The site on the bacterial RNA-binding protein KhpA posed a problem of charge and shape. Its helices and loops were crowded with lysines and arginines, interspersed with glutamates and a few hydrophobic side chains. Such charged groups are well solvated in water, and a binder that covers them has to compensate for the water it displaces.

The target sequence was: MPRSSDLKGLLEFVVKSLVEEPEKVSMNLAEQEKGLVFELRVSEKDRGRIIGKQGKTIKAIRRVLSAAGSGSGKRIFLELVE

The starting binder, an antibody Fv, was: VH: EVQLVESGGGLVQPGGSLRLSCAASGFTLSYYGMHWVRQAPGKGLEWVGWIYPSVGETDYADSVKGRFTISADTSKNTAYLQMNSLRAEDTAVYYCARQFDLRMYWGQGTLVTVSS VL: DIQMTQSPSSLSASVGDRVTITCRASQDILDALAWYQQKPGKAPKLLIYSAASLQSGVPSRFSGSGSGTDFTLTISSLQPEDFATYYCQQLEDDPFTFGQGTKVEIK

In silico complex, binder last:
Amino acid sequence: MPRSSDLKGLLEFVVKSLVEEPEKVSMNLAEQEKGLVFELRVSEKDRGRIIGKQGKTIKAIRRVLSAAGSGSGKRIFLELVE
Amino acid sequence: EVQLVESGGGLVQPGGSLRLSCAASGFTLSYYGMHWVRQAPGKGLEWVGWIYPSVGETDYADSVKGRFTISADTSKNTAYLQMNSLRAEDTAVYYCARQFDLRMYWGQGTLVTVSS
Amino acid sequence: DIQMTQSPSSLSASVGDRVTITCRASQDILDALAWYQQKPGKAPKLLIYSAASLQSGVPSRFSGSGSGTDFTLTISSLQPEDFATYYCQQLEDDPFTFGQGTKVEIK
């Protein structure tokens, strides 16, 4: 079962590979009552790249996170921060 | 600050046409999905359609397909809803909305009344 | 198309009551669900996004829960200003449909 730090590293790698300004990518982990939240920040012009056409890119990333975390007992959320 | 201002609503006869505008400020429209949502008097919310302006891709609810067209002019930071072959059941307040991921930011709406 | 079934269609409750409203999706939408409050003559106001995330400026008495197909909006202690109609919306796939709405009336 992947650790949260392993998931964070994977997500950062994927996100930095999708954006024009990888140096502006940051990700914080926060444990909240609802579960583990990955708070993602990217440059404004890169937000569309992460969201993707019809939101399909970020939805695919969320589906992968849901699958990877299914055995952990915690809900895993990805939130794109404005 | 993010703002959406709808305009172009009014009274139109059945079979007529009307174009609504959604002027955006505080963000670059082409980076987001732009939606139209309507609400008939006393009724619930009905999704009408959307555009992803950077690629010009659109989709529509079945109730309006073939009659309504959504477009955007990125140089004016404005989205449009062209409504043709209007029917009485199209009477509603029409909202535009910007989608940011799983969030919708709404304008205040413009009233369209289709009546003879 | 993904259909959203919201219940109840209306309810009456007293100030201070705990109120729950449910929304069921016809297929898996994971966390792609928003809850809105709408007062007469106003645009809908976002309360909850991503099923459980509280929008900035929304009082903490509002909370959302659920995933997949079954979702709940809870108002932990109903206030007079909470008299409104509430809608869910799925954001998984177009058409991005809404529930039919729940009218909350204060006794």
């Amino acid at each position: 079962m992947p650790r949260s730090s392993d998931l964070k590293g994977l997500l950062e790698f994927v996100v930095k590979s999708l954006v024009e300004e990888p140096e502006k990518v940051s990700m914080n982990l926060a444990e909240q009552e609802k579960g583990l939240v990955f708070e993602l920040r990217v440059s404004e012009k890169d937000r569309g790249r992460i969201i993707g056409k019809q939101g399909k890119t970020i939805k695919a990333i969320r589906r992968v996170l849901s699958a990877a975390g299914s055995g952990s007992g915690k809900r895993i959320f990805l939130e794109l921060v404005e | 600050e993010v703002q959406l201002v709808e305009s172009g609503g009014g009274l139109v006869q059945p079979g007529g046409s009307l174009r609504l505008s959604c002027a955006a400020s505080g963000f670059t429209l082409s980076y987001y999905g732009m939606h139209w949502v309507r609400q008939a008097p006393g009724k619930g919310l009905e999704w009408v359609g959307w555009i992803y302006p950077s690629v010009g891709e659109t989709d529509y609810a079945d109730s309006v397909k073939g009659r309504f067209t959504i477009s955007a002019d990125t140089s004016k930071n404005t989205a449009y809803l062209q409504m043709n072959s209007l029917r009485a059941e199209d009477t509603a307040v029409y909202y535009c909305a910007r989608q940011f991921d799983l969030r919708m930011y709404w304008g205040q709406g413009t009233l369209v009344t289709v009546s003879s | 198309d993904i259909q959203m079934t919201q219940s109840p269609s209306s309810l009456s409750a007293s100030v201070g009551d705990r109120v729950t409203i449910t929304c069921r999706a016809s297929q898996d939408i994971l966390d792609a669900l928003a809850w809105y409050q709408q007062k007469p003559g106003k645009a809908p106001k976002l309360l909850i996004y991503s099923a459980a995330s509280l929008q900035s400026g929304v009082p903490s008495r509002f909370s959302g829960s659920g995933s997949g197909t079954d979702f709940t909006l809870t108002i932990s202690s109903l206030q007079p200003e909470d008299f409104a109609t509430y809608y869910c919306q799925q954001l998984e796939d177009d058409p991005f449909t809404f529930g039919q709405g729940t009218k909350v009336e204060i006794k």

All structures and all shifts in binding described here were computed, and none was checked by experiment. Numbering runs sequentially along each chain and follows no antibody scheme. Binder residues are marked heavy or light, and unmarked residues belong to the target. Each variant was made from the best design so far, called the template, and compared with it.

Heavy G56S, in CDR-H2, was flagged as a change that might leave predicted affinity unaltered. Neither the glycine nor the serine kept up a contact with the target. A hydrogen bond from light S53 to E79 disappeared at no evident cost, and the starting design remained the template.

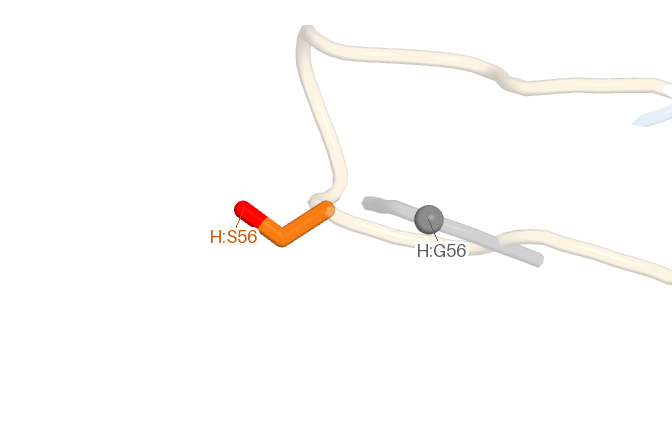
Heavy G56S is shown with the old side chain in gray and the new in orange; target residues, blue in the close-ups, are too distant to appear here. Each close-up shows one of several predicted models, with close polar atoms joined by dashes; the text counts only contacts that most of the models share.

After heavy D101E, in CDR-H3, the modelled interface was plausibly less stable. Both acids formed a salt bridge with R62, but the longer glutamate left I58 to lie against L80 and hydrogen-bond to its backbone. Although light E92 gained a salt bridge with K59, contacts were lost between heavy L102 and R62, heavy Y105 and E82, and light D31 and R75. The extra methylene may have disturbed the wider fit, and the aspartate was kept.

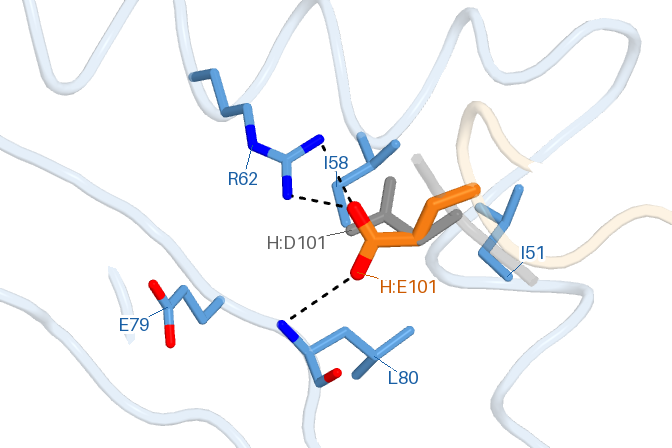
Heavy D101E is shown with target I51, I58, R62, E79 and L80.

For the heavy E57Y variant, in CDR-H2, computed binding showed a large loss relative to the template. The glutamate had rested against K53, in a target loop, and paired with its charge. The tyrosine variant could not be placed reliably on the target, so no new contacts were available to explain the size of the loss. It was discarded.

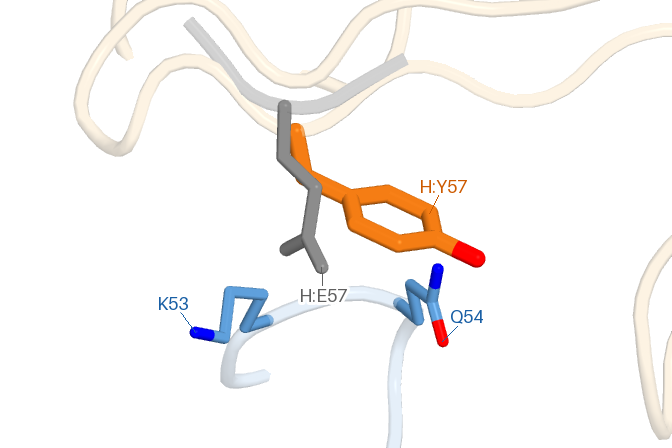
Heavy E57Y is laid onto the template's pose, beside target K53 and Q54.

Light D31E, in CDR-L1, was predicted to make the binder neither tighter nor looser. The salt bridge with R75 survived the lengthening, while packing against F77 did not. Heavy Y32 and light E92 gained contacts as heavy Y52 and heavy L102 lost them. Either acid apparently served R75, and the template stood.

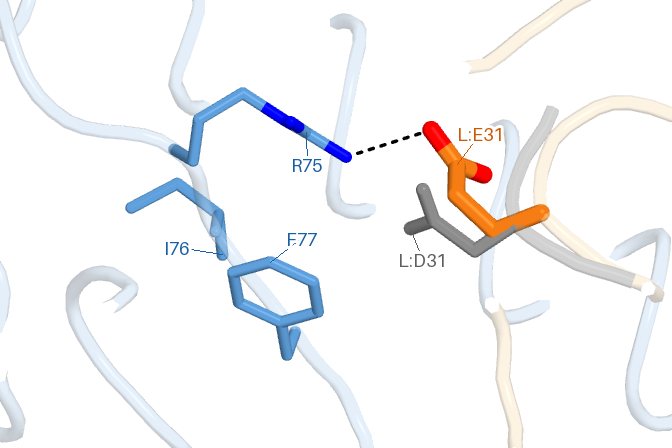
Light D31E is shown with target R75, I76 and F77.

Light S53Y, in CDR-L2, had no clear consequence for predicted complex formation. The serine's hydrogen bonds to K34 and E79 gave way to packing of the tyrosine ring against F77, on a target strand, amid mixed gains and losses elsewhere. Aromatic contact may have roughly repaid the polar bonds, and the change was not carried forward.

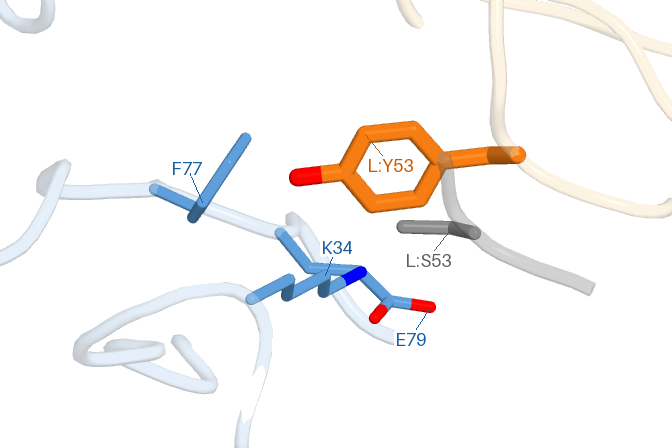
Light S53Y is shown with target K34, F77 and E79.

Heavy W50Q and heavy L102E, made together, registered as possibly neutral for predicted affinity. In CDR-H2, the tryptophan had lain against Q54, which the glutamine only grazed. In CDR-H3, the leucine's packing against R62 became a salt bridge. Heavy Y52 also lost its contacts with G48 and G52. The two changes may each have been harmless or may have cancelled, and neither was retained.

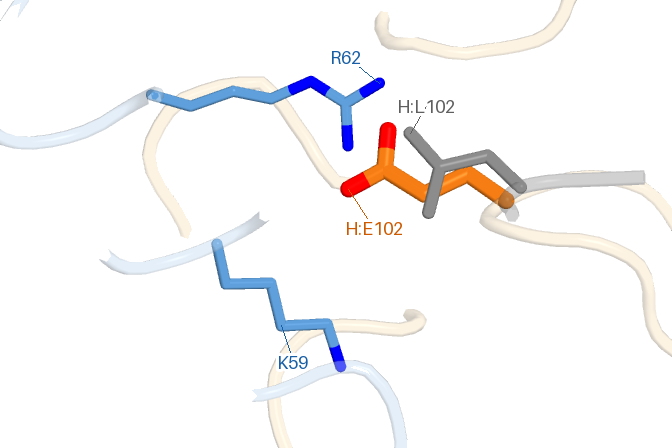
Heavy L102E is shown with target K59 and R62.

With heavy E57R, the computed interface was plausibly more stable. Reversing the charge removed the salt bridge and packing with K53, and the arginine settled against Q54 instead. Heavy Y32 gained packing with E44 and light E92 with K59, while heavy W50 left Q54 and heavy Y52 lost its hydrogen bond to G48 and its contact with G52. The ion pair with K53 therefore seemed dispensable, perhaps because exposed salt bridges often yield little net energy. This variant became the template.

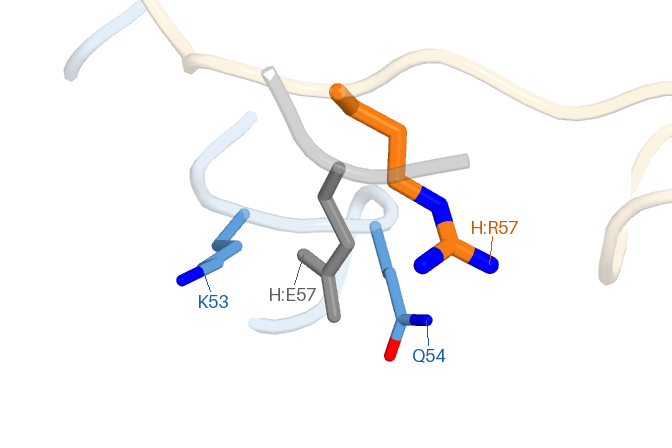
Heavy E57R is shown with target K53 and Q54.

Predicted binding of the heavy Y31K variant, in CDR-H1, was on a par with the new template. The tyrosine had covered E44 and K45 on a target helix, whereas the lysine formed a salt bridge with E44. Neighbouring heavy Y32 lost its contacts with E44 and R47, but heavy W50, heavy F100 and heavy D101 each gained packing. The exchange appeared even, and the tyrosine stayed.

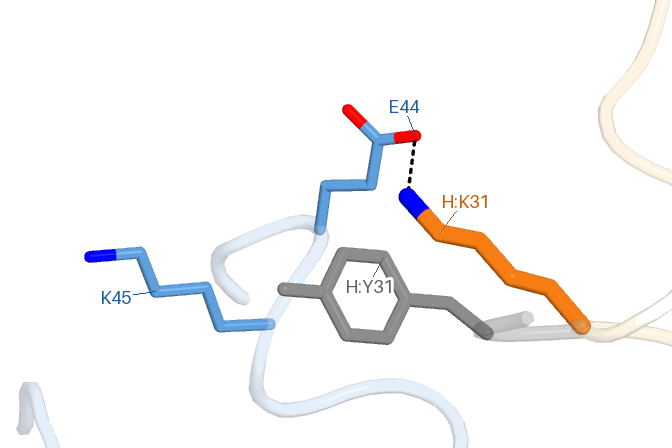
Heavy Y31K is shown with target E44 and K45.

Heavy R98K, at the base of CDR-H3, was expected to give a looser binder. The arginine had formed a salt bridge with E82, but the lysine held no lasting contact despite its identical charge. Heavy Y32 also lost packing with E44, while heavy R103 gained a hydrogen bond to the L80 backbone. The greater reach and broader hydrogen-bonding group of arginine probably mattered, and it was kept.

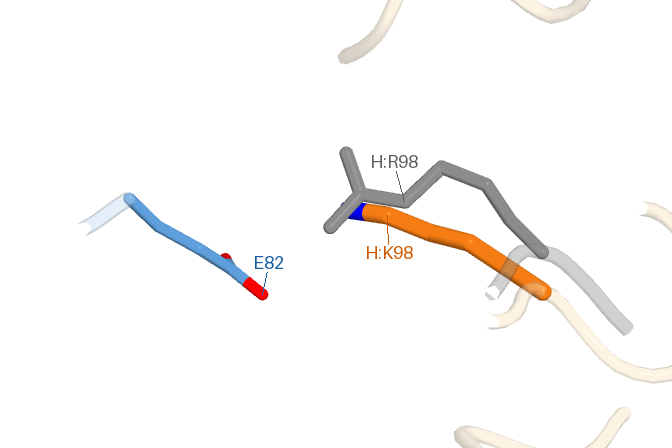
Heavy R98K is shown with target E82.

Heavy Y52F, in CDR-H2, made little difference to modelled complex formation. In this template the tyrosine lay against G48 and I51, and the phenylalanine preserved the I51 contact. The hydroxyl seemed to contribute little, consistent with the earlier disappearance of the hydrogen bond to G48. The template was unchanged.

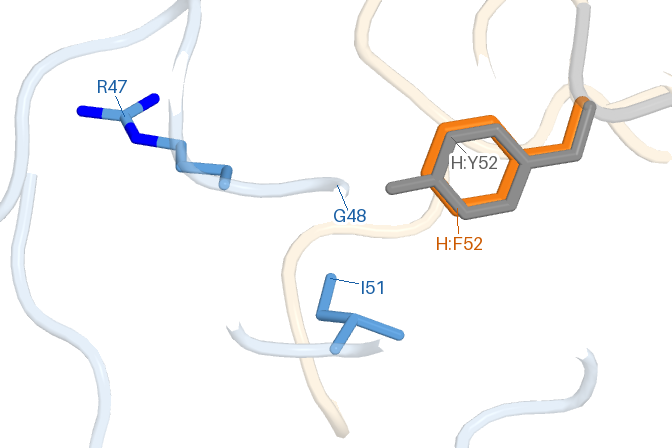
Heavy Y52F is shown with target R47, G48 and I51.

Light A52V, in CDR-L2, was flagged as a possible gain in predicted affinity. The template's alanine touched F77, whereas the valine reached both F77 and K34, with no contacts altered elsewhere. Its branched side chain probably filled space between the aromatic ring and the aliphatic part of the lysine. The change joined heavy E57R in the template.

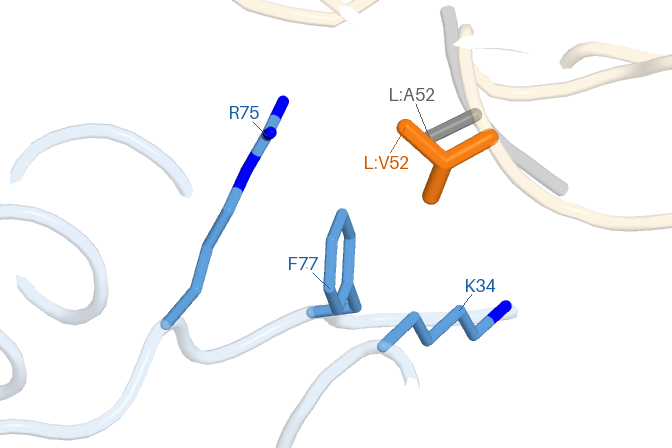
Light A52V is shown with target K34, R75 and F77.

After heavy Y32W and light S50G together, the predicted interface was plausibly less stable. In CDR-H1, the tyrosine had hydrogen-bonded to E44 and R47, while the tryptophan offered only packing, against R47 and I51. In CDR-L2, serine and glycine alike merely brushed F77. Some contacts appeared elsewhere, but others vanished, including a hydrogen bond that heavy D101 had by now formed to the L80 backbone. Lost polar bonds were a reasonable explanation, though neither change was tested alone. Both were dropped.

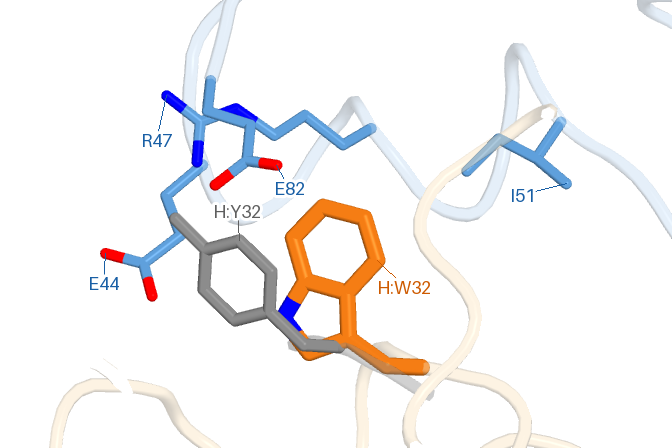
Heavy Y32W is shown with target E44, R47, I51 and E82.

For the light L30Q variant, in CDR-L1, computed binding fell below that of the template. The leucine had nestled against R62 and R63, whereas the glutamine scarcely reached R63. Also lost were the salt bridge from light D28 to R63, the packing of heavy L102 against R62 and the hydrogen bond from heavy D101 to L80. A nonpolar side chain may have steadied these helical arginines for their other partners, and the leucine was retained.

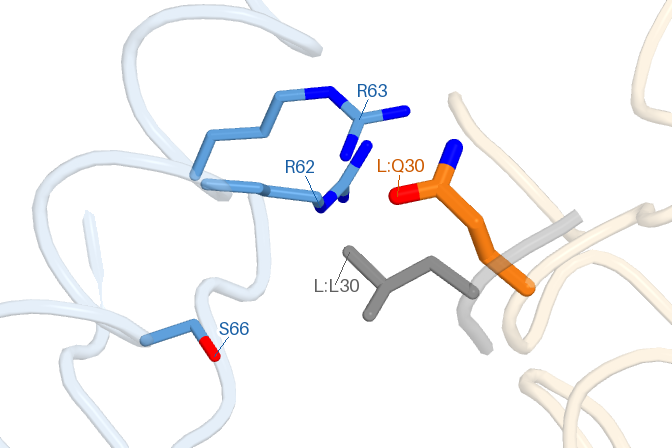
Light L30Q is shown with target R62, R63 and S66.

Heavy Y105M, at the end of CDR-H3, was predicted to leave the binder about as tight as before. The tyrosine had only marginal contact with E82 in this template, so little was surrendered when the methionine made no persistent contact. Heavy R103 gained a hydrogen bond to the L80 backbone, but the change was not adopted.

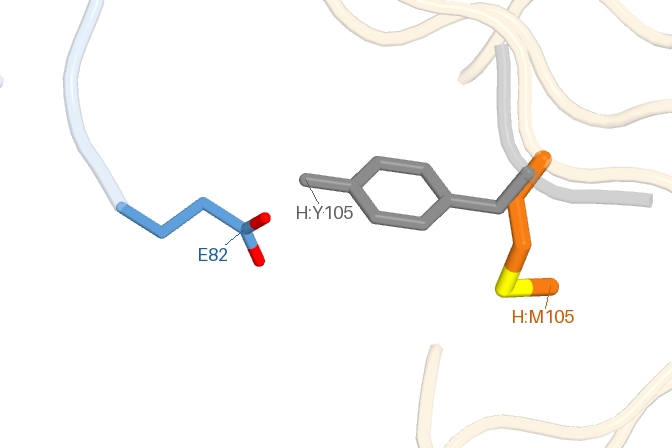
Heavy Y105M is shown with target E82.

The consequence of heavy R57D for modelled complex formation was a gain. Where the arginine had only leaned on Q54, the aspartate lay against both K53 and Q54 and hydrogen-bonded to the Q54 backbone. The backbone of heavy G56 also bonded to K53, although heavy Y32 lost packing with E44. Charge alone could not explain this, since glutamate had fared worse than arginine. More likely, the short side chain let the two loops fit closely, which might also explain the poor showing of bulky tyrosine. Aspartate replaced arginine in the template.

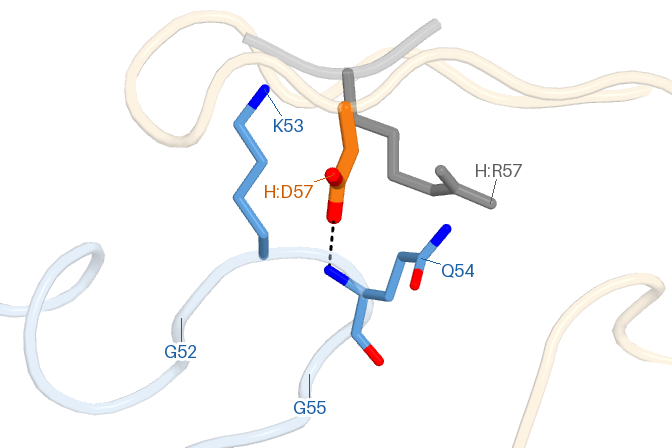
Heavy R57D is shown with target G52, K53, Q54 and G55.

Light L91S and light D94N, both in CDR-L3, were flagged for a possible large loss of predicted affinity. Neither original residue had a stable target contact in the template. The serine bonded to K59 through its backbone and the asparagine met Q54, while heavy Y32 and heavy W50 gained packing. However, heavy V55 left G48, and the recently acquired hydrogen bonds of heavy G56 and heavy D57 were broken. Disruption of CDR-H2 probably outweighed the additions, and the pair was rejected.

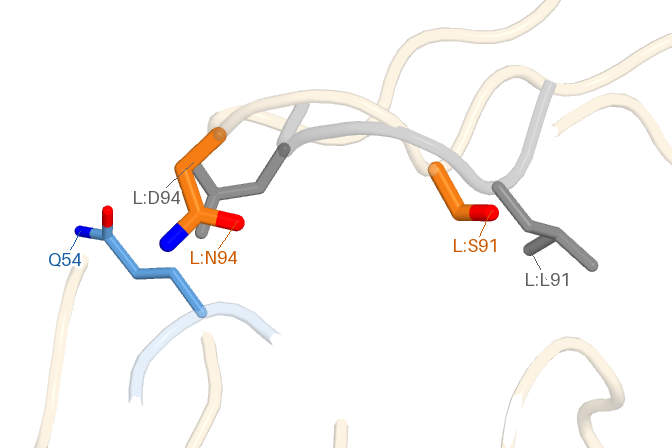
Light L91S and light D94N are shown with target Q54.

When heavy T58I, in CDR-H2, was combined with light D94N, the computed interface was plausibly more stable. Neither threonine nor isoleucine engaged the target steadily, and the asparagine only skimmed Q54 where the aspartate had held no contact, so the contacts did not explain the gain. Both changes entered the template, and neither could be credited alone. The result did suggest that the preceding loss had involved light L91S, by itself or through its pairing with light D94N.

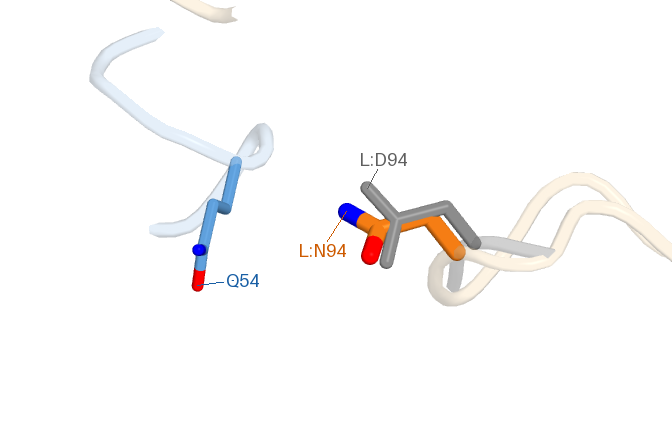
Light D94N is shown with target Q54.

Predicted binding of the heavy M104I variant, in CDR-H3, was level with the template. One hydrophobic side chain replaced another, neither in sustained contact with the target, and the methionine was kept.

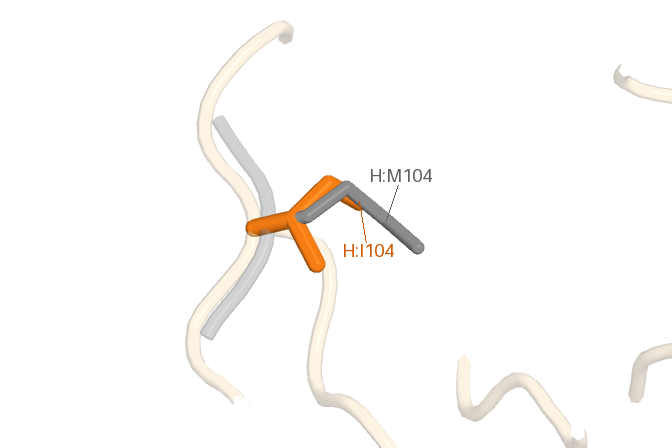
Heavy M104I is shown with no target residue near enough to be drawn.

The best design overall carried heavy E57D (reached by way of arginine), heavy T58I, light A52V and light D94N. It was predicted to bind far better than the starting design, and its interface was modelled with confidence.

Its sequence was: VH: EVQLVESGGGLVQPGGSLRLSCAASGFTLSYYGMHWVRQAPGKGLEWVGWIYPSVGDIDYADSVKGRFTISADTSKNTAYLQMNSLRAEDTAVYYCARQFDLRMYWGQGTLVTVSS VL: DIQMTQSPSSLSASVGDRVTITCRASQDILDALAWYQQKPGKAPKLLIYSAVSLQSGVPSRFSGSGSGTDFTLTISSLQPEDFATYYCQQLEDNPFTFGQGTKVEIK

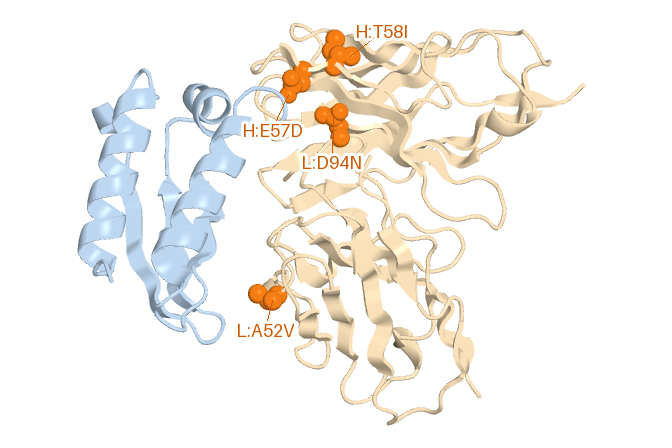
The whole final complex is shown with the target in pale blue, the binder in pale orange and the side chains that differ from the start as orange spheres.

Taken together, the predictions favored a binder that met the basic residues of KhpA with acids supported by nonpolar packing. In the final model, heavy D101 paired with R62, light D28 and light E92 with R63, light D93 with K59, and light D31 with R75. Light L30 and heavy L102 lay against the helical arginines, and a small branched residue, light V52, spanned K34 and F77. Heavy F100, which was never varied, covered R47 and the stretch from L80 to E82, while heavy Y32 hydrogen-bonded to R47. At the loop bearing K53 and Q54, the preferred residue was the short heavy D57, which could bond to the target backbone.

The predictions tolerated either acid at light 31, tyrosine or phenylalanine at heavy 52, and exchanges between polar contact and packing at heavy 31 and light 53. They disfavored tyrosine at heavy 57, a longer acid at heavy 101, polar glutamine at light 30 and lysine at heavy 98, even though the salt bridge of heavy R98 was not among the final contacts. They also disfavored heavy Y32W with light S50G, and light L91S with light D94N, as pairs. Conserving charge or adding a local contact was thus no guarantee of better predicted binding, which appeared to depend as much on side-chain length and on the fit of the neighbouring loops.